Some protein surfaces offer a binder two kinds of footing at once, and this target is one of them. It is a thioredoxin domain-containing protein from the Patescibacteria group, and the sequence shown may be only one domain of it. Proteins of this family typically carry a tryptophan beside a pair of reactive cysteines. The chemical problem is that greasy and aromatic side chains here lie among hydroxyls, an amide, a lysine and exposed backbone. A partner must cover the first group without leaving the second unsatisfied. The binder is a minibinder of 91 residues, rich in acidic side chains and built largely from three helices. None of what follows has been tested at the bench: structures and outcomes alike are computed predictions.

Target sequence: MGVVLVLVVVGGYVFFTKEDTSPPTLVNEESSRNTADQDVKKEAETQPAVVAAGSYEVYAPEKLAKAKDGKVLLFFRASWCPSCKALDADIRAHLKDIPKGVTILEVDYDKYTDLKQKYGVIMQHTLVQVDADGKQIVKWSASPTLASVVSNIQ

Starting binder sequence: DEEEMREKFRDIRKQFKALVREYRLNKDYMSDEAKRNFRSLFRQMEREFYGSYRDMYAKYYDDDDFDEEEFREIYDFYLREIKVIRREFLD

Structure prediction before any mutation:
């Protein structure tokens, strides 16, 4: 009878579950729930007016279209930049606090020279809110936290 | 004005030199990984600073988009980054 009594590990008292037999299949739900995406395709227009949850994503040109139904911020950061890393960490620690309809896009400061020229970005840790046509709405720098970033959204 | 920009440029260069000097005085207390990270980070910061300053000078001479506040923000940004690096690696 090999039913491992899943010795219930209670709050750090019994972390001695030496066999990490916790059934990973139970935690499979996050990734496998995406199957709904395929079925919803033919109802792409059914979005029952639910504004998408806020998100923090890597920039790609097609993602500017999200500004048609929400707000898009470009976050110009360099990989070396300590203050940029601090903001990145704060955003990732508070993803659920990104307002609905807001998309923050990480832009590689060294890769996207054309974007820097377009928006006049000459330092790291710069944020630019853009409309769906890619026009600048507002530009600012050095927000230390997600809350500070959000306070600048127009 | 142009003289203020040159003074700020020299000040950041002086701060870079000070940071390197402090690193050399403290590196014996750092792991090999921390030393590699510091050197890589410093080199990237220095390169980006010179790039940012060059671009600001181009805006200045083009007369179109020069913004004195933006110039001050660049200066203040690098002072802050130097302070953070000092705290993270040398304190």
């Amino acid at each position: 009878m090999g039913v491992v009594l899943v010795l219930v590990v209670v709050g750090g008292y019994v972390f001695f579950t030496k066999e990490d037999t916790s059934p990973p299949t139970l935690v499979n739900e996050e990734s496998s729930r995406n199957t709904a995406d395929q079925d919803v395709k033919k109802e792409a227009e059914t979005q029952p007016a639910v504004v998408a949850a806020g998100s923090y994503e890597v920039y790609a040109p097609e993602k500017l279209a999200k500004a048609k139904d929400g707000k898009v911020l470009l976050f110009f950061r360099a990989s070396w930049c300590p203050s940029c890393k601090a903001l990145d960490a704060d955003i990732r620690a508070h993803l659920k606090d990104i307002p609905k309809g807001v998309t923050i896009l990480e832009v590689d400061y060294d890769k996207y020279t054309d974007l820097k020229q377009k928006y006049g970005v000459i330092m790291q840790h710069t944020l630019v809110q853009v409309d769906a046509d890619g026009k600048q709405i507002v530009k600012w720098s050095a927000s230390p936290t997600l809350a500070s970033v959000v306070s600048n959204i127009q | 004005d142009e003289e203020e920009m040159r003074e700020k440029f020299r000040d950041i260069r002086k701060q870079f030199k000070a940071l390197v000097r402090e690193y050399r005085l403290n590196k014996d207390y750092m792991s090999d990984e921390a030393k590699r990270n510091f050197r890589s980070l410093f080199r990237q910061m220095e390169r980006e600073f010179y790039g940012s300053y060059r671009d600001m000078y181009a805006k200045y001479y083009d007369d179109d988009d020069f913004d004195e506040e933006e110039f001050r923000e660049i200066y203040d940004f690098y002072l802050r980054e130097i302070k953070v690096i000092r705290r993270e690696f040398l304190d």

On the target, the site centres on the run Ser79, Trp80, Cys81, Pro82 and Ser83, with Lys85 close by in sequence. Around it lie Tyr13, Val14, Phe15 and Leu26, then Tyr109, the stretch from Ile122 to His125, and Ala142. Each step below changes the binder only, and is compared with the best design so far.

The first step makes three replacements together: M45Q in helix 2, with Y78A and R80Q in helix 3. The model cannot place the starting binder dependably on the target, so no contacts can be assigned to Met45, Tyr78 or Arg80. For binding to the target, the trio is predicted to be harmful. The new side chains have no dependable placement either. The set trades away a greasy side chain, an aromatic ring and a positive charge, but nothing shows which loss matters. The starting design is retained.

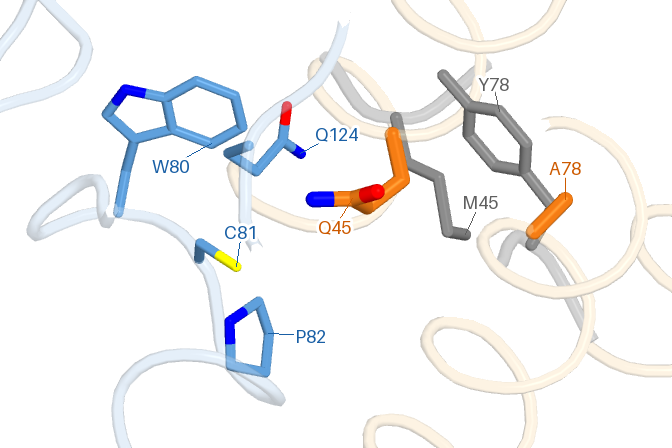
M45Q and Y78A in close-up, with the old side chains gray, the new ones orange, and the target's Trp80, Cys81, Pro82 and Gln124 blue. In every panel, a dashed line is a polar contact in that particular model; the description keeps to bonds found in a majority of the models.

The next replacement is D65P, in the loop between helices 2 and 3. Asp65 has no contact that can be named, for the same lack of a settled pose. If D65P is engineered into this binder, the target is expected to find it an unchanged partner. Proline removes a negative charge and stiffens the backbone, yet neither effect registers here, and the pose remains unsettled. Asp65 stays.

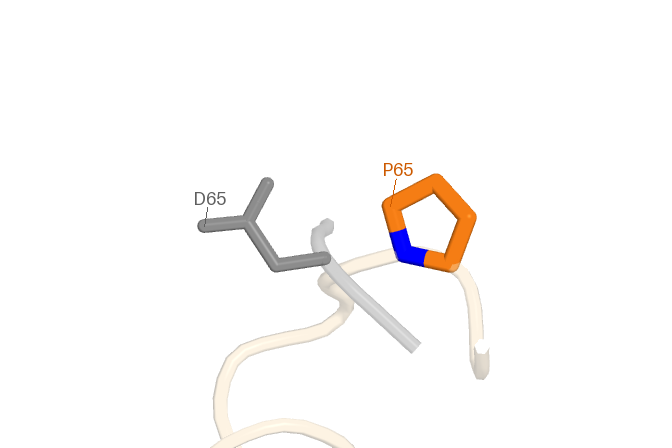
D65P in close-up, where no target residue is close enough to be drawn.

D62Y comes next, near the end of helix 2. It puts an aromatic ring where Asp62 holds a negative charge, and again no contact can be assigned to the old residue. Introducing D62Y is predicted to leave binding to the target intact. Tyr62 gains no contact that can be relied on, so the added ring has no visible use. The starting design is still the one to beat.

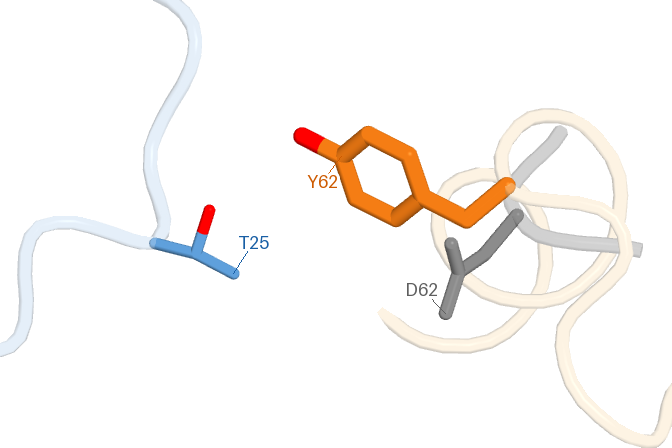
D62Y in close-up, with the target's Thr25 drawn.

Three helix 3 positions then turn to leucine together: E70L, E81L and V84L. The first two exchange acids for greasy side chains, while the third merely enlarges one. None of the old residues has a dependable contact. It is this trio whose consequences for binding are reported here: predicted binding worsens. With no settled pose before or after, the contacts do not explain the result. Losing two charges at once is a possible cause, but the three cannot be separated. All three are dropped.

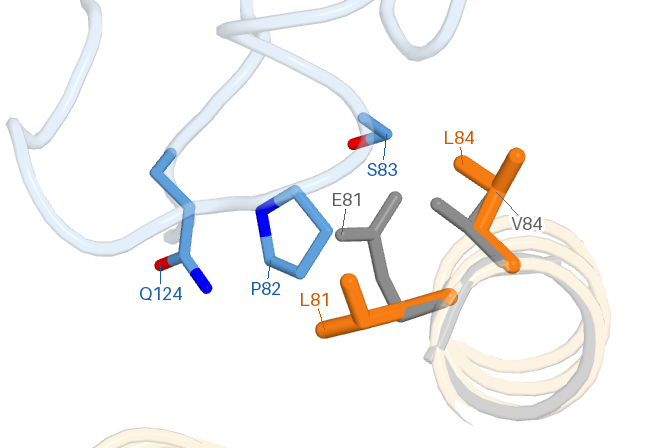
E81L and V84L in close-up, with the target's Pro82, Ser83 and Gln124 drawn.

The following step combines S40R in helix 2, D64Y in the loop and F77L in helix 3. Ser40, Asp64 and Phe77 have no assignable contacts beforehand. From what the model says, the combination likely enhances binding. The binder now has a pose that can be read: Leu77 packs against the target's Met123 and Gln124, while Arg40 and Tyr64 make no lasting contact. A compact greasy side chain plausibly suits Met123, but the credit belongs to the set, since no variant isolates its members. All three replacements are carried forward.

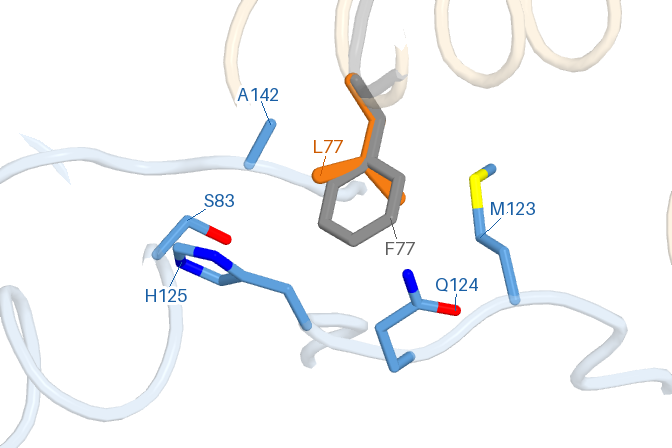
F77L in close-up, with the target's Ser83, Met123, Gln124, His125 and Ala142 drawn.

Y53F, in helix 2, removes a single hydroxyl and keeps the ring. Tyr53 has no lasting contact with the target in the best design so far. For binding to the target, Y53F is predicted to be severely harmful. The settled pose disappears with it. The hydroxyl is the only thing lost, so it presumably matters, perhaps within the binder itself, but the contacts do not show how. Tyr53 is restored.

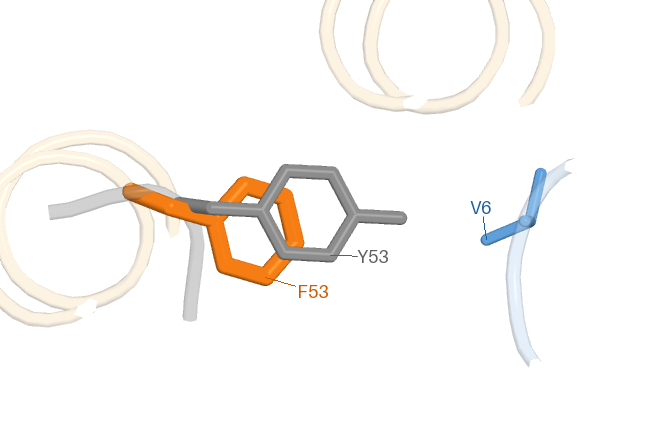
Y53F in close-up, with the target's Val6 drawn.

The same position changes again in a group of three: K17I in helix 1, with E46I and Y53D in helix 2. Lys17, Glu46 and Tyr53 all lack lasting target contacts at this stage. If this trio is engineered into the binder, the target is expected to find it a far looser partner. Once more the pose is lost. Two charged side chains become greasy and an aromatic one becomes acidic; the damage cannot be divided among them, although Tyr53 has already proved sensitive by itself. The group is discarded.

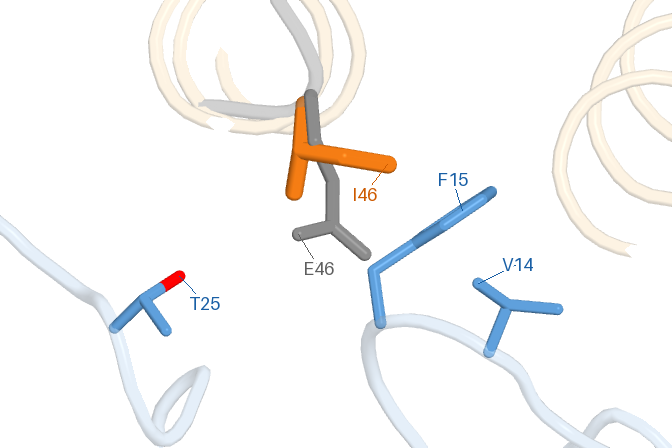
E46I in close-up, with the target's Val14, Phe15 and Thr25 drawn.

R80M, in helix 3, exchanges a long charged side chain for a long greasy one. Arg80 hydrogen-bonds to the backbone of the target's Ala142. Introducing R80M is predicted to raise binding to the target. Met80 packs against Ser83 and Ala142, the pose shifts, and the binder's Glu81 gains a hydrogen bond to Gln124. The likely reason is that a flexible, uncharged side chain suits the small nonpolar Ala142 better than a charge does. Met80 is kept.

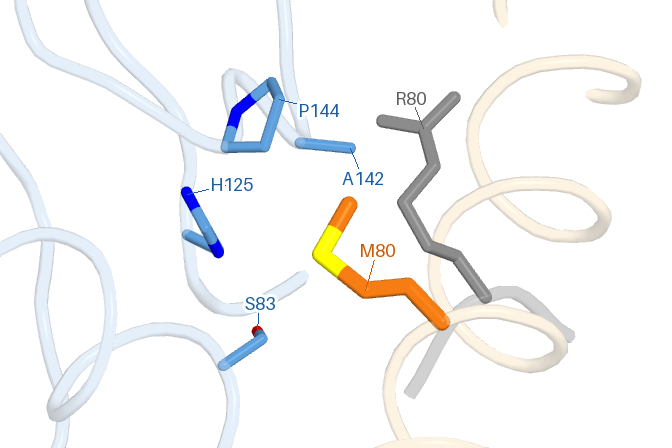
R80M in close-up, with the target's Ser83, His125, Ala142 and Pro144 drawn.

Q44G then strips a helix 2 position of its side chain. Gln44 packs against the target's Trp80. It is Q44G whose consequences for binding are reported here: predicted binding improves. Gly44 scarcely meets Trp80, but the neighbours rearrange. Arg40 hydrogen-bonds to the backbone of Ser79, Ile74 packs against Ile122, and Val84 against Ser83. In exchange, Ser52 loses a hydrogen bond to the backbone of Ile122, and Asp55 its packing there. Removing bulk beside Trp80 may let the other side chains settle better. Gly44 joins the best design so far.

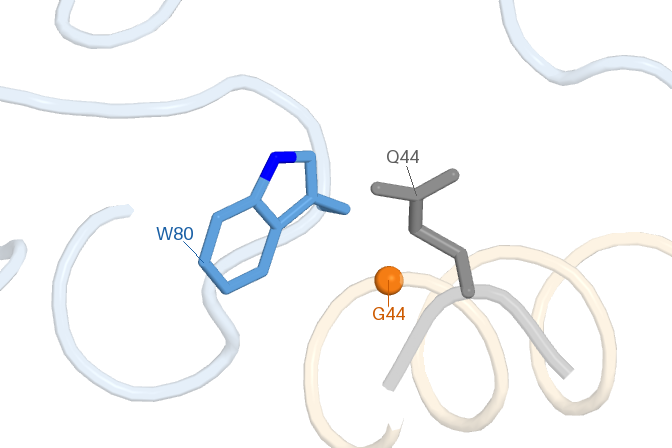
Q44G in close-up, with the target's Trp80 drawn.

M45V, one position along helix 2, shortens a side chain that packs against Trp80 and Pro82. From what the model says, M45V likely has no effect on binding. Val45 packs against the same two residues. The pose shifts: Ser52 and Asp55 regain their contacts with Ile122, while Val84 loses Ser83 and Glu88 loses its salt bridge with Lys85. Binder Lys59 also comes near Lys139, a like charge. Either greasy side chain appears able to cover this patch. Met45 remains.

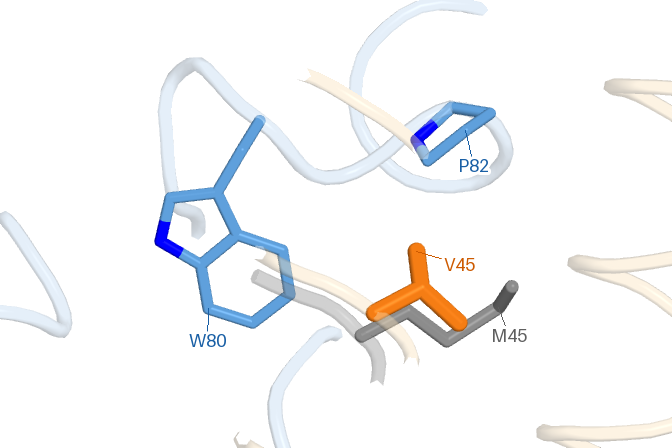
M45V in close-up, with the target's Trp80 and Pro82 drawn.

E46L tests the next residue of helix 2 alone. Glu46 packs against the target's Phe15, so leucine might seem a natural partner for the ring. For binding to the target, E46L is predicted to be severely harmful. The settled pose is lost, leaving no new contacts to read. The position seems to need a polar side chain despite its aromatic neighbour. Glu46 is restored.

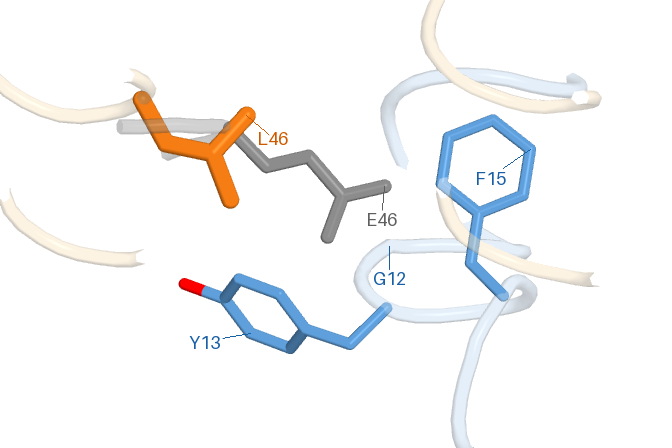
E46L in close-up, with the target's Gly12, Tyr13 and Phe15 drawn.

F9Y adds a hydroxyl to a ring in helix 1. Phe9 has no lasting contact with the target. If F9Y is engineered into this binder, the target is expected to find it an unchanged partner. Tyr9 makes only a fleeting approach to Val8, a greasy residue that offers the new hydroxyl's polarity little. Phe9 stays.

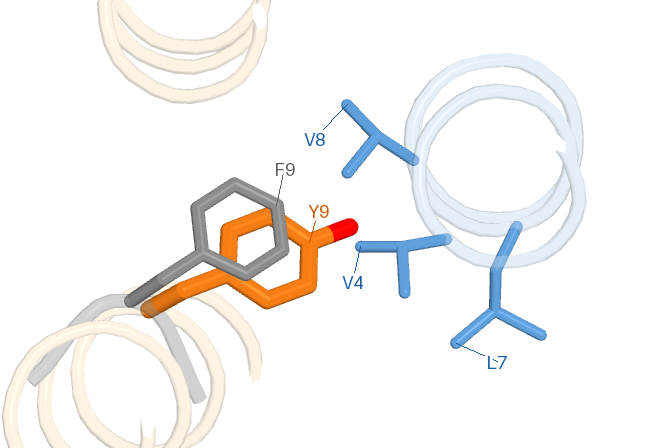
F9Y in close-up, with the target's Val4, Leu7 and Val8 drawn.

D67P returns to the loop between helices 2 and 3, two residues beyond Asp65. Asp67 has no lasting target contact. Introducing D67P is predicted to raise binding to the target. Pro67 does not touch the target either, but the pose shifts: Glu46 now packs against Tyr13, and Val20 gives up Phe15. The benefit is therefore indirect, perhaps through a stiffer loop or one fewer negative charge. Pro67 is carried forward.

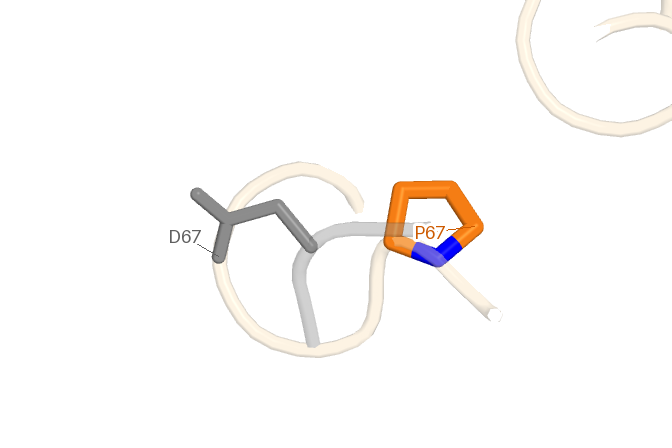
D67P in close-up, where no target residue is close enough to be drawn.

V84I lengthens a greasy side chain in helix 3 by one carbon. Val84 packs against the target's Pro82 and Ser83. It is V84I whose consequences for binding are reported here: predicted binding holds. Ile84 keeps both contacts, but the pose shifts, and Ile85 loses Pro82 while Glu88 loses its salt bridge with Lys85. The extra bulk appears to be tolerated without being rewarded. Val84 is retained.

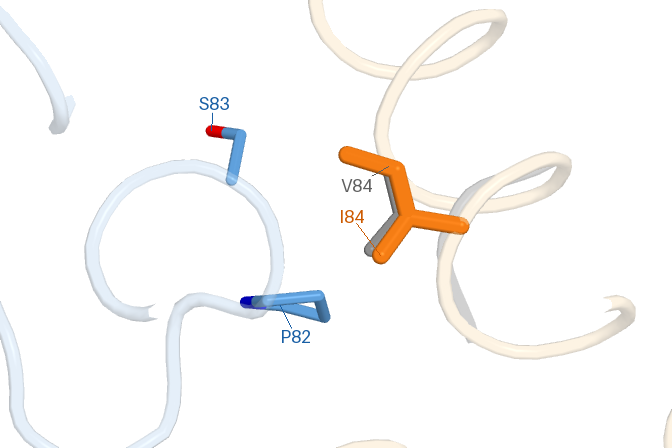
V84I in close-up, with the target's Pro82 and Ser83 drawn.

E46Q removes the charge at position 46 but keeps the side chain polar and the same length. Glu46 packs against Tyr13. From what the model says, E46Q likely has no effect on binding. Gln46 packs against Tyr13 and Val14 and hydrogen-bonds to the backbone of Val14. The pose shifts, bringing the binder's Glu48 near Asp110, a like charge that may offset the gain. Glu46 stays in place.

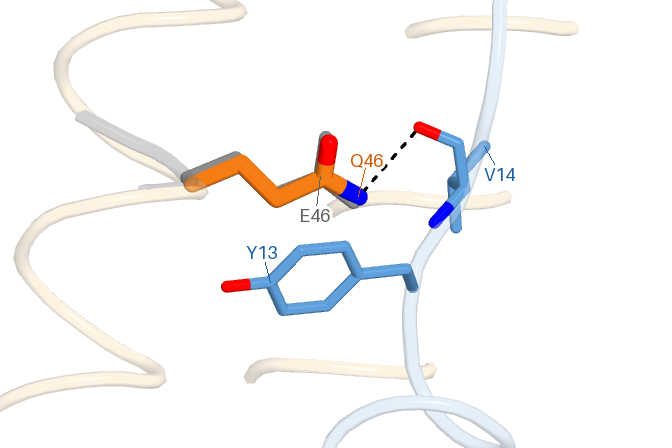
E46Q in close-up, with the target's Tyr13 and Val14 drawn.

The overall best is thus the design carrying S40R, Q44G, D64Y, D67P, F77L and R80M. It is predicted to bind far better than the starting design, in a pose the model places with confidence.

Final binder sequence: DEEEMREKFRDIRKQFKALVREYRLNKDYMSDEAKRNFRRLFRGMEREFYGSYRDMYAKYYDDYDFPEEEFREIYDLYLMEIKVIRREFLD

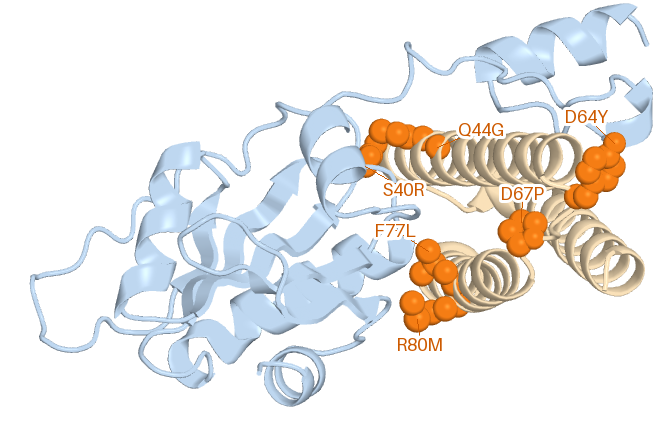
The whole final complex, with the target pale blue, the binder pale orange, and the side chains that differ from the start shown as orange spheres.

What the predictions favor is a binder that meets this target with two helices. From helix 2, Leu41 and Met45 cover Trp80 and Pro82, and the patch wants greasy side chains; valine serves at 45 as well as methionine. Arg40 reaches the backbone of Ser79, and Gly44 keeps bulk away from Trp80. Position 46, beside Tyr13, wants a polar side chain, charged or not: leucine there is severely damaging. Glu48 adds a hydrogen bond to Tyr109.

From helix 3, Ile74 and Leu77 supply greasy contact to Ile122 and Met123, Met80 suits Ala142 and Ser83, and Val84 and Ile85 rest on Pro82. Isoleucine at 84 does no better than valine. Between them, Tyr78 and Glu81 hydrogen-bond to Gln124, and Glu81 also to Ser83, so their polar groups look worth keeping, though the steps that removed them changed other residues too. Glu88 pairs with Lys85, but variants that lose this salt bridge are predicted to bind equally well, so it appears helpful at most.

Two cautions remain. Tyr53 touches nothing on the target, yet losing its hydroxyl is predicted to be very costly, so a residue without contacts is not automatically free to change. And proline in the loop pays at 67 but not at 65, where it was tried before the pose had settled. The surest things to avoid are a greasy side chain at 46 and any loss of the hydroxyl at 53.